# Side-chain changes in a minibinder against a peptidase M28 domain-containing protein

The starting design was a 75-residue minibinder that laid two helices against its target, a peptidase M28 domain-containing protein.

Target sequence: MTKTFGTALNCIDGRTQIPVTKWLKRHFGVDYVDLITEPGMDRVLSQATYIELDRIRKNAVISIEAHHSKVIVVVGHYDCAANPVSDEQHFKDIQASVQTVRSWCLPVVVVGLWVDQFSDVYVIC

Starting binder: QLPFLINEAPNLIEVAAALIKFFIEAVQRYLSGDGEGKEEILEEIKKLKQAIKNTIEDIETTIKKIERAIKEQGQ

Modelled complex:
């Protein structure tokens, strides 16, 4: 049997990893999640002007080409040290980050996720 | 958090739409295949069916939460 993978562009914050993995398993039926991290991923991807963006893109391409992932989730979360802004600004950062990832024109579904203080996961876009 | 809930349902609908497309593509591959890998395609179809079911359940739950929030605001 072939195992399936999803791709997460996540904060390094460990509080997000299990909730996001559970969400991908529930809503995409994946067996594994390739985890690509930056401190404050929603801030990093929303800015779109840095060499870090190309490195993140390269890692996402590996997940798609080597593991055949068909979904990328972009994750923001509460109490983020590297992006210490309001929840509302996080939602804007997630939306902009998803636009950045979609601009890469990869053959995947891109979904923006928010992880709250209760470990609940919400779809932003 | 009524404004947040109002957006959750449409966003989950977009997830379900993507899953339905993946499901149909997998069925098409199964039907057009030469027999090679059909067992693996059937497992993919099964996983997508369950993911669609889970996503629809969460849409329904979100709608019920919205309805309850409206009733509580209406006093």
């Amino acid at each position: 049997m072939t195992k399936t993978f999803g791709t997460a562009l996540n904060c390094i914050d460990g509080r997000t990893q299990i909730p996001v993995t559970k969400w991908l398993k529930r809503h995409f039926g994946v067996d594994y999640v390739d985890l690509i991290t930056e401190p404050g991923m929603d801030r990093v991807l929303s800015q779109a002007t840095y060499i870090e963006l190309d490195r993140i893109r390269k890692n996402a391409v590996i997940s798609i080409e080597a593991h055949h992932s068909k979904v990328i989730v972009v994750v923001g979360h509460y109490d983020c040290a590297a992006n210490p802004v309001s929840d509302e600004q996080h939602f804007k950062d997630i939306q902009a980050s998803v636009q950045t990832v979609r601009s890469w024109c990869l053959p995947v579904v891109v979904v923006g996720l928010w992880v709250d203080q209760f470990s609940d996961v919400y779809v932003i876009c | 958090q009524l404004p947040f809930l109002i957006n959750e349902a449409p966003n989950l609908i977009e997830v379900a739409a993507a899953l339905i497309k993946f499901f149909i593509e997998a069925v098409q591959r199964y039907l057009s295949g030469d027999g090679e890998g059909k067992e693996e395609i059937l497992e993919e179809i099964k996983k997508l069916k369950q993911a669609i079911k889970n996503t629809i359940e969460d849409i329904e739950t979100t709608i019920k939460k919205i309805e309850r929030a409206i009733k509580e605001q209406g006093q």

Helix 1 made mostly nonpolar contacts. Its Phe4, Glu8, Asn11 and Leu12 followed the target strand from Tyr122 to Ile124, with Glu8 and Asn11 hydrogen-bonding to that backbone. Further along, it covered the target's Phe28 and Val109. Helix 2 was more polar, meeting the target's His27 and forming salt bridges with its Arg26, Asp31 and Lys70.

All complexes described here were modelled, and the outcomes were predictions drawn from them rather than measurements. Each variant was compared with its parent, the best design up to that point.

## Met4, Ser11 and Val22

Methionine in place of Phe4, serine in place of Asn11 and valine in place of Phe22 were predicted to diminish binding. Met4 traded the target's Ile124 for Trp114, Ser11 lost the hydrogen bond to target Val123, and Val22 made no lasting contact. Shortening side chains probably cost more than it gained.

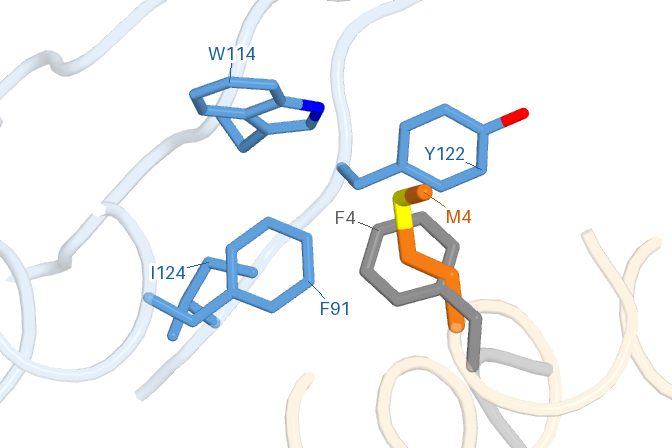
Methionine (orange) in place of Phe4 (gray), with target Phe91, Trp114, Tyr122 and Ile124 in blue. Dashes in these pictures mark polar contacts in a single prediction; some don't hold up in repeat predictions, and the text doesn't count them.

## Met12, Phe43 and Tyr47

With methionine in place of Leu12, phenylalanine in place of Glu43 and tyrosine in place of Lys47, the variant ranked far lower. Met12 still met target Val123 and Phe43 reached target Met1, but Tyr47 only grazed target Gly29. Losing the lysine's salt bridge to target Asp31 may have contributed.

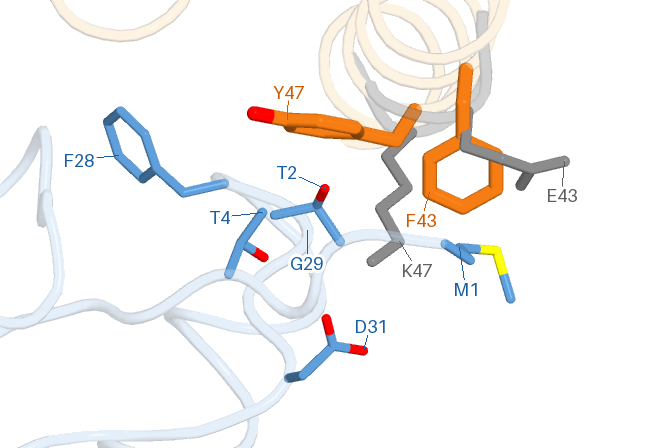
Tyrosine in place of Lys47 and phenylalanine in place of Glu43, with target Met1, Gly29 and Asp31.

## Ile12, Phe18 and Trp43

Isoleucine in place of Leu12, phenylalanine in place of Ala18 and tryptophan in place of Glu43 were expected to reduce affinity. Phe18 and Trp43 rested on the target's Val109 and Met1, respectively. Ile12, which branches closer to the backbone than leucine, nearly lost target Val123, a possible cost.

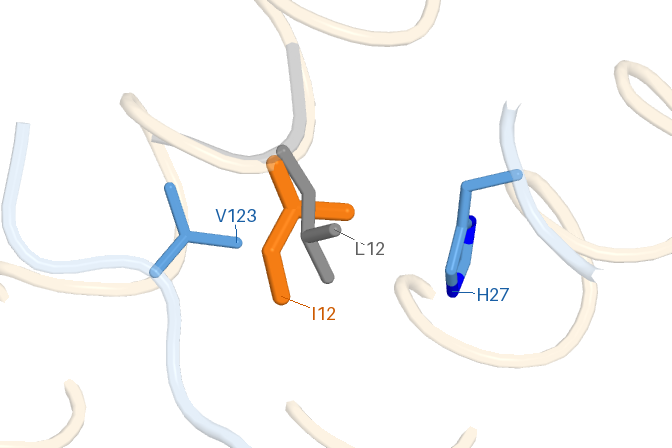
Isoleucine in place of Leu12, with target His27 and Val123.

## Met11, Ile15 and Glu54

A much weaker binder was expected from methionine in place of Asn11, isoleucine in place of Val15 and glutamate in place of Asn54. Ile15 reached target Val111 and Glu54 paired with target Arg26, but hydrogen bonds to the target backbone at Arg26, Val123 and Ile124 disappeared. The new packing and charge pairing apparently could not replace them.

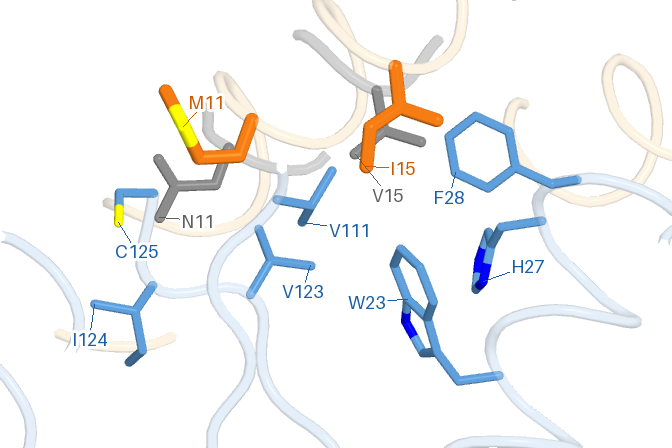
Isoleucine in place of Val15 and methionine in place of Asn11, with target Phe28, Val111, Val123 and Ile124.

## Ile4 and Val18

Isoleucine in place of Phe4 and valine in place of Ala18 were predicted to boost binding. Ile4 kept the target's Phe91, Tyr122 and Ile124 and added Trp114, while Val18 offered target Val109 a larger nonpolar side chain. Either could have improved the fit, and both were carried forward in the new parent.

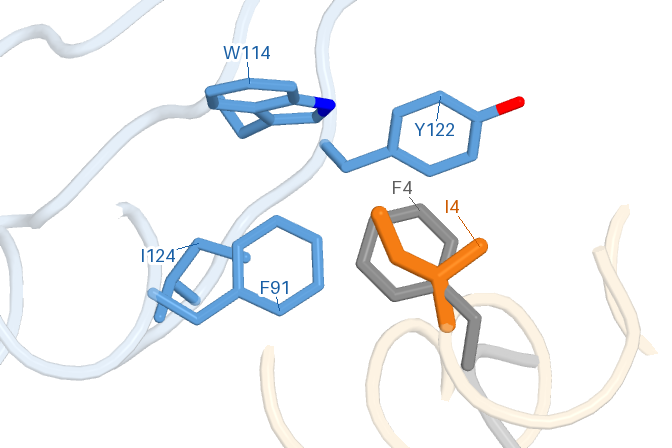
Isoleucine in place of Phe4, with target Phe91, Trp114, Tyr122 and Ile124.

## Ser12 and Glu55

Serine in place of Leu12 and glutamate in place of Thr55 were predicted to be very harmful. The binder could not be placed reliably, so its new contacts were unknown. In the parent, Leu12 had covered target Val123 and Thr55 had hydrogen-bonded to target His27, so both helices may have been disturbed.

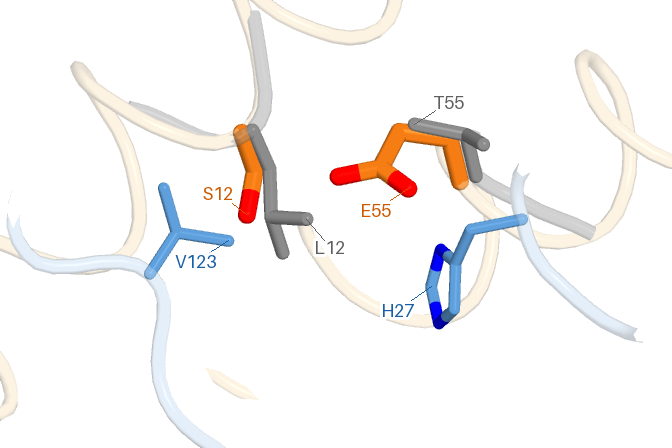
Glutamate in place of Thr55 and serine in place of Leu12, with target His27 and Val123.

## Phe4 and Trp22

Phenylalanine in place of Ile4 and tryptophan in place of Phe22 were predicted to be harmless but no improvement, and the parent stayed. Phe4 touched less of the target, missing Trp114 and Ile124. Trp22 preserved the contacts with target Phe28, Lys70 and Val109, suggesting room for a larger ring.

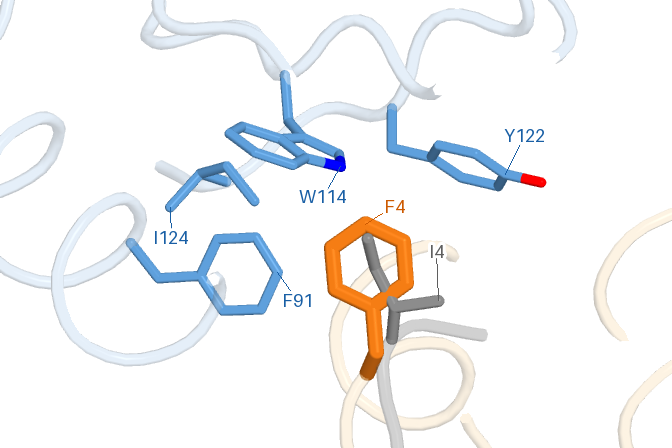
Phenylalanine in place of Ile4, with target Phe91, Trp114, Tyr122 and Ile124.

## Pro4 and Lys8

Proline in place of Ile4 and lysine in place of Glu8 were expected to reduce affinity sharply. Pro4 only brushed target Tyr122, and Lys8 lost both packing and hydrogen bonding with target Val123. Proline, which lacks a backbone amide hydrogen, may also have altered the start of helix 1.

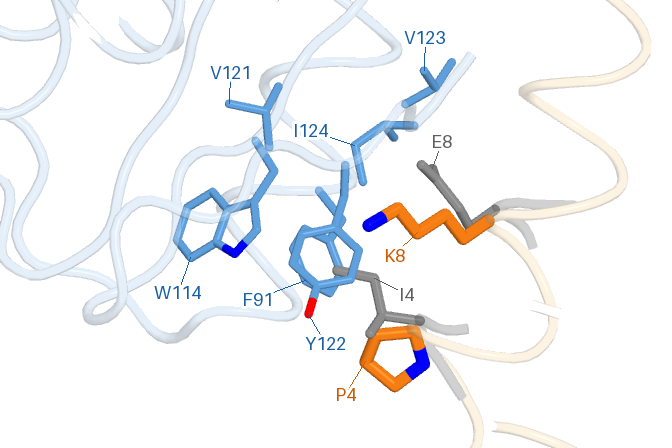
Proline in place of Ile4 and lysine in place of Glu8, with target Phe91, Tyr122 and Val123.

## Ile11, Gln15 and Thr47

The variant with isoleucine in place of Asn11, glutamine in place of Val15 and threonine in place of Lys47 ranked far lower. No trustworthy bound arrangement emerged. Chemically, the changes removed an amide that had bonded to the target's backbone, a nonpolar partner for its Phe28 and a positive partner for its Asp31.

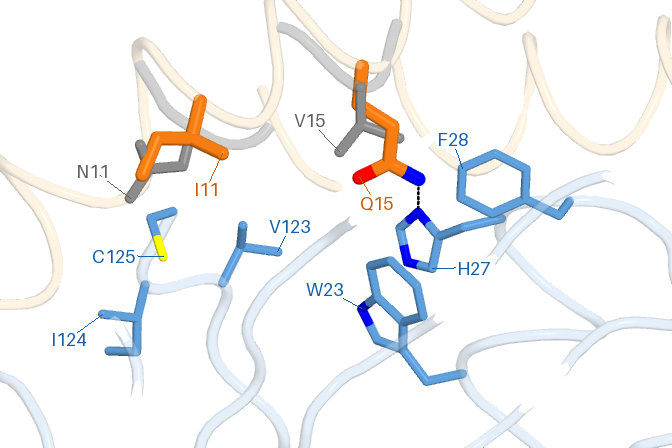
Isoleucine in place of Asn11 and glutamine in place of Val15, with target Phe28, Val123 and Ile124.

## Val22

On its own, valine in place of Phe22 was predicted to diminish binding greatly. The ring had lain against the target's Phe28, Lys70 and Val109, whereas valine held none of them. This isolated change suggested that position 22 needed enough length to reach from helix 1 to the target.

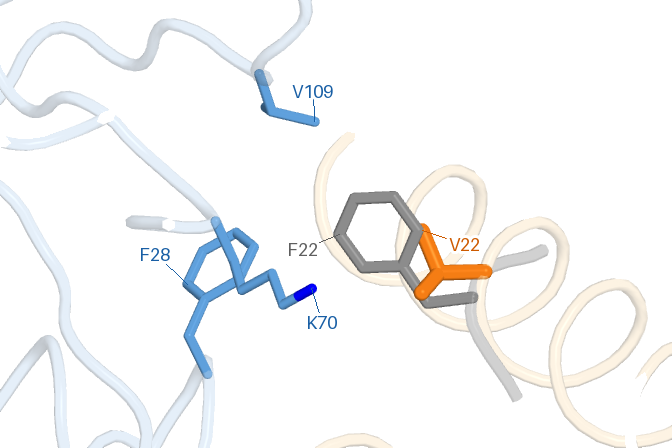
Valine in place of Phe22, with target Phe28, Lys70 and Val109.

## Gln51 and Gln58

Glutamine in place of both Ala51 and Asp58 was expected to give a weaker binder. Gln58 reduced the salt bridge with target Arg26 to a hydrogen bond and stopped hydrogen-bonding to target His27. Gln51 reached target Gly29, while binder Leu19 left His27. Lost charge or added bulk could have been responsible.

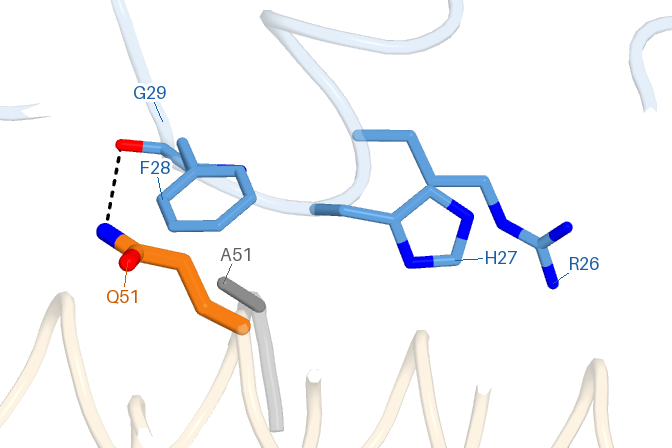
Glutamine in place of Ala51, with target Arg26, His27, Phe28 and Gly29.

## Glu22

Glutamate in place of Phe22 was predicted to be harmful. It formed a salt bridge with target Lys70 but gave up the ring's packing on the target's Phe28, Lys70 and Val109. The penalty was milder than with valine, perhaps because glutamate still engaged the lysine.

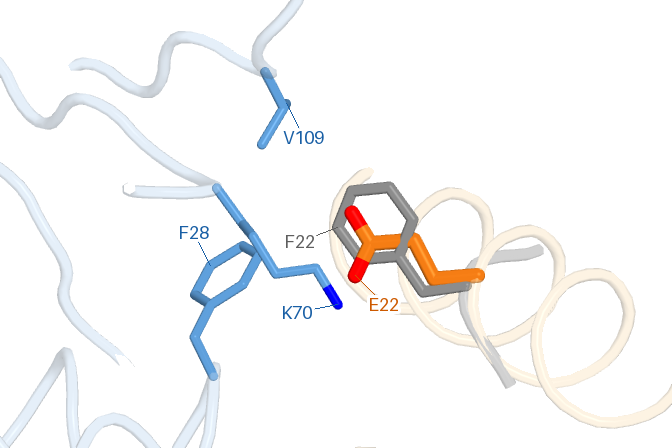
Glutamate in place of Phe22, with target Phe28, Lys70 and Val109.

## Trp4, Tyr8 and Glu54

Tryptophan in place of Ile4, tyrosine in place of Glu8 and glutamate in place of Asn54 ranked far lower together. Trp4 lost target Ile124, and Tyr8 lost target Val123, including the backbone hydrogen bond. Glu54 again exchanged a bond to the backbone of target Arg26 for a salt bridge, possibly a poor trade.

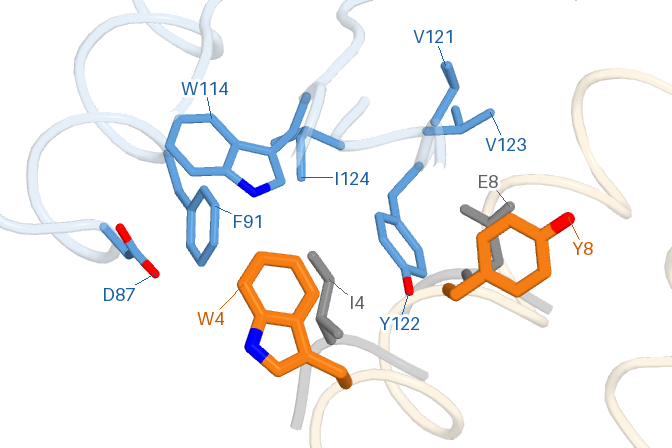
Tryptophan in place of Ile4 and tyrosine in place of Glu8, with target Phe91, Trp114, Tyr122 and Val123.

## Ala4 and Glu47

Alanine in place of Ile4 and glutamate in place of Lys47 were expected to reduce affinity greatly. Ala4 came away from the target's aromatic patch, and Glu47 set a negative charge beside target Asp31, where there had been a salt bridge. Lost packing and repulsion probably combined.

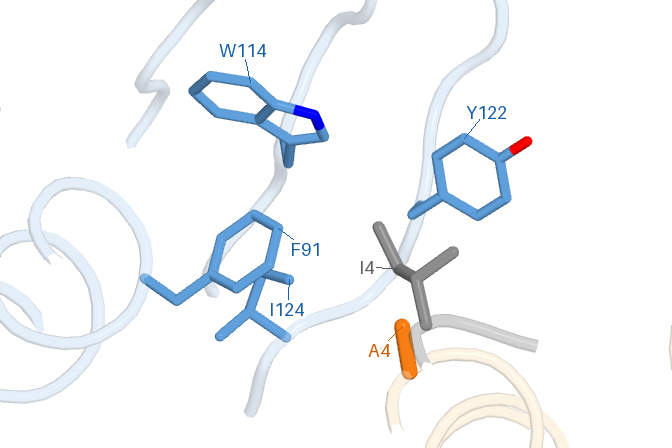
Alanine in place of Ile4, with target Phe91, Trp114, Tyr122 and Ile124.

## Ala4, Tyr29 and Arg39

With alanine in place of Ile4, tyrosine in place of Arg29 and arginine in place of Glu39, the design ranked lower. Here Ala4 kept the target's Phe91 and Tyr122 but missed Trp114 and Ile124. Neither Tyr29 nor Arg39 made a persistent contact, and removing the positive charge near target Lys70 apparently did not compensate.

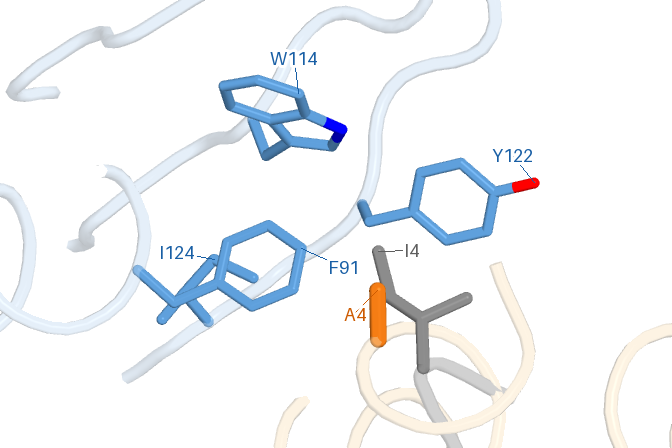
Alanine in place of Ile4, shown with the target's Phe91, Trp114, Tyr122 and Ile124.

## His8

Histidine in place of Glu8 was expected to enhance affinity, and it joined the parent. Like glutamate, it lay against the target's Tyr122 and Val123 and hydrogen-bonded to the Val123 backbone, so the contacts did not explain the gain. A largely neutral ring may have suited this spot better than a carboxylate.

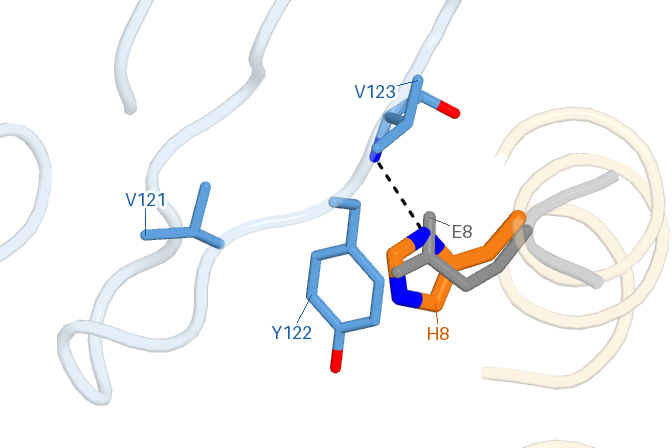
Histidine in place of Glu8, with target Val121, Tyr122 and Val123.

## Ala10, Arg22 and Asp40

Alanine in place of Pro10, arginine in place of Phe22 and aspartate in place of Glu40 were predicted to be helpful, and all were kept. Arg22 left the target's Phe28 and Val109 but lay along Lys70 and hydrogen-bonded to its backbone. Asp40 retained the bond to target Thr2. Elsewhere, binder Asn7 gained a hydrogen bond to the backbone of target Ile124, and binder Glu44 lost its salt bridge. Ala10 made no steady contact, though removing proline may have steadied helix 1. No single change could be credited.

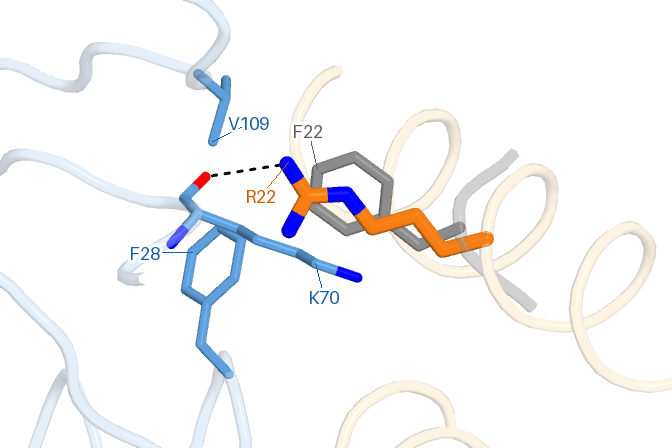
Arginine in place of Phe22, with target Phe28, Lys70 and Val109.

## Ser12 and Ile58

Serine in place of Leu12 and isoleucine in place of Asp58 were predicted to diminish binding. Ser12 scarcely reached target Val123, and the binder's Asn7 and Asn11 lost hydrogen bonds to that strand. Ile58 still touched target His27 but could neither hydrogen-bond to it nor pair with target Arg26. Both helices plausibly suffered.

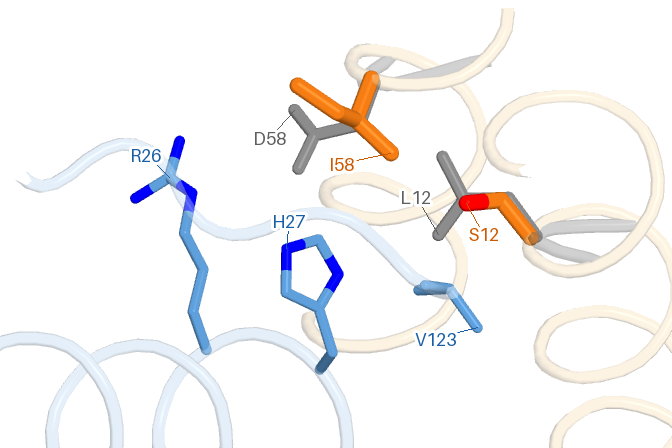
Isoleucine in place of Asp58 and serine in place of Leu12, with target Arg26, His27 and Val123.

## The resulting design and what the target wants

The best design carried Ile4, His8, Ala10, Val18, Arg22 and Asp40. It ranked far higher than the start, and its interface was predicted with confidence.

Final binder: QLPILINHAANLIEVAAVLIKRFIEAVQRYLSGDGEGKEDILEEIKKLKQAIKNTIEDIETTIKKIERAIKEQGQ

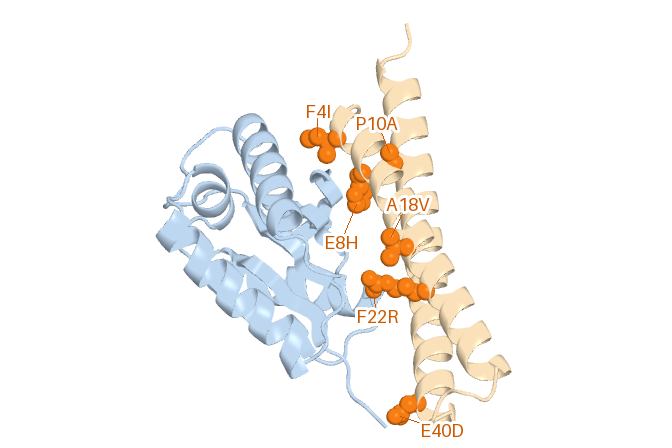
The final complex, with the target pale blue, the binder pale orange and side chains that differ from the start as orange spheres.

On helix 1, the predictions favored nonpolar packing interleaved with hydrogen bonds to the target's backbone at Val123 and Ile124. That meant isoleucine, or possibly phenylalanine, at binder position 4, histidine at 8, asparagine at 7 and 11, leucine at 12 and valine at 15 and 18. Position 22 appeared to need a long side chain able to lie against target Lys70, whether an aromatic ring or, with its accompanying changes, arginine.

On helix 2, they favored keeping the polar partners: Lys47 for target Asp31, and Asn54, Thr55 and Asp58 around the target's Arg26 and His27, with a small Ala51 nearby.

The clearest things to avoid were valine and glutamate at binder position 22, each tested alone. Less certainly, because the changes came in groups, the predictions disfavored alanine or proline at 4, serine at 12, loss of the charge at 47 or 58, and giving up hydrogen bonds to the target's backbone for extra bulk or a new salt bridge.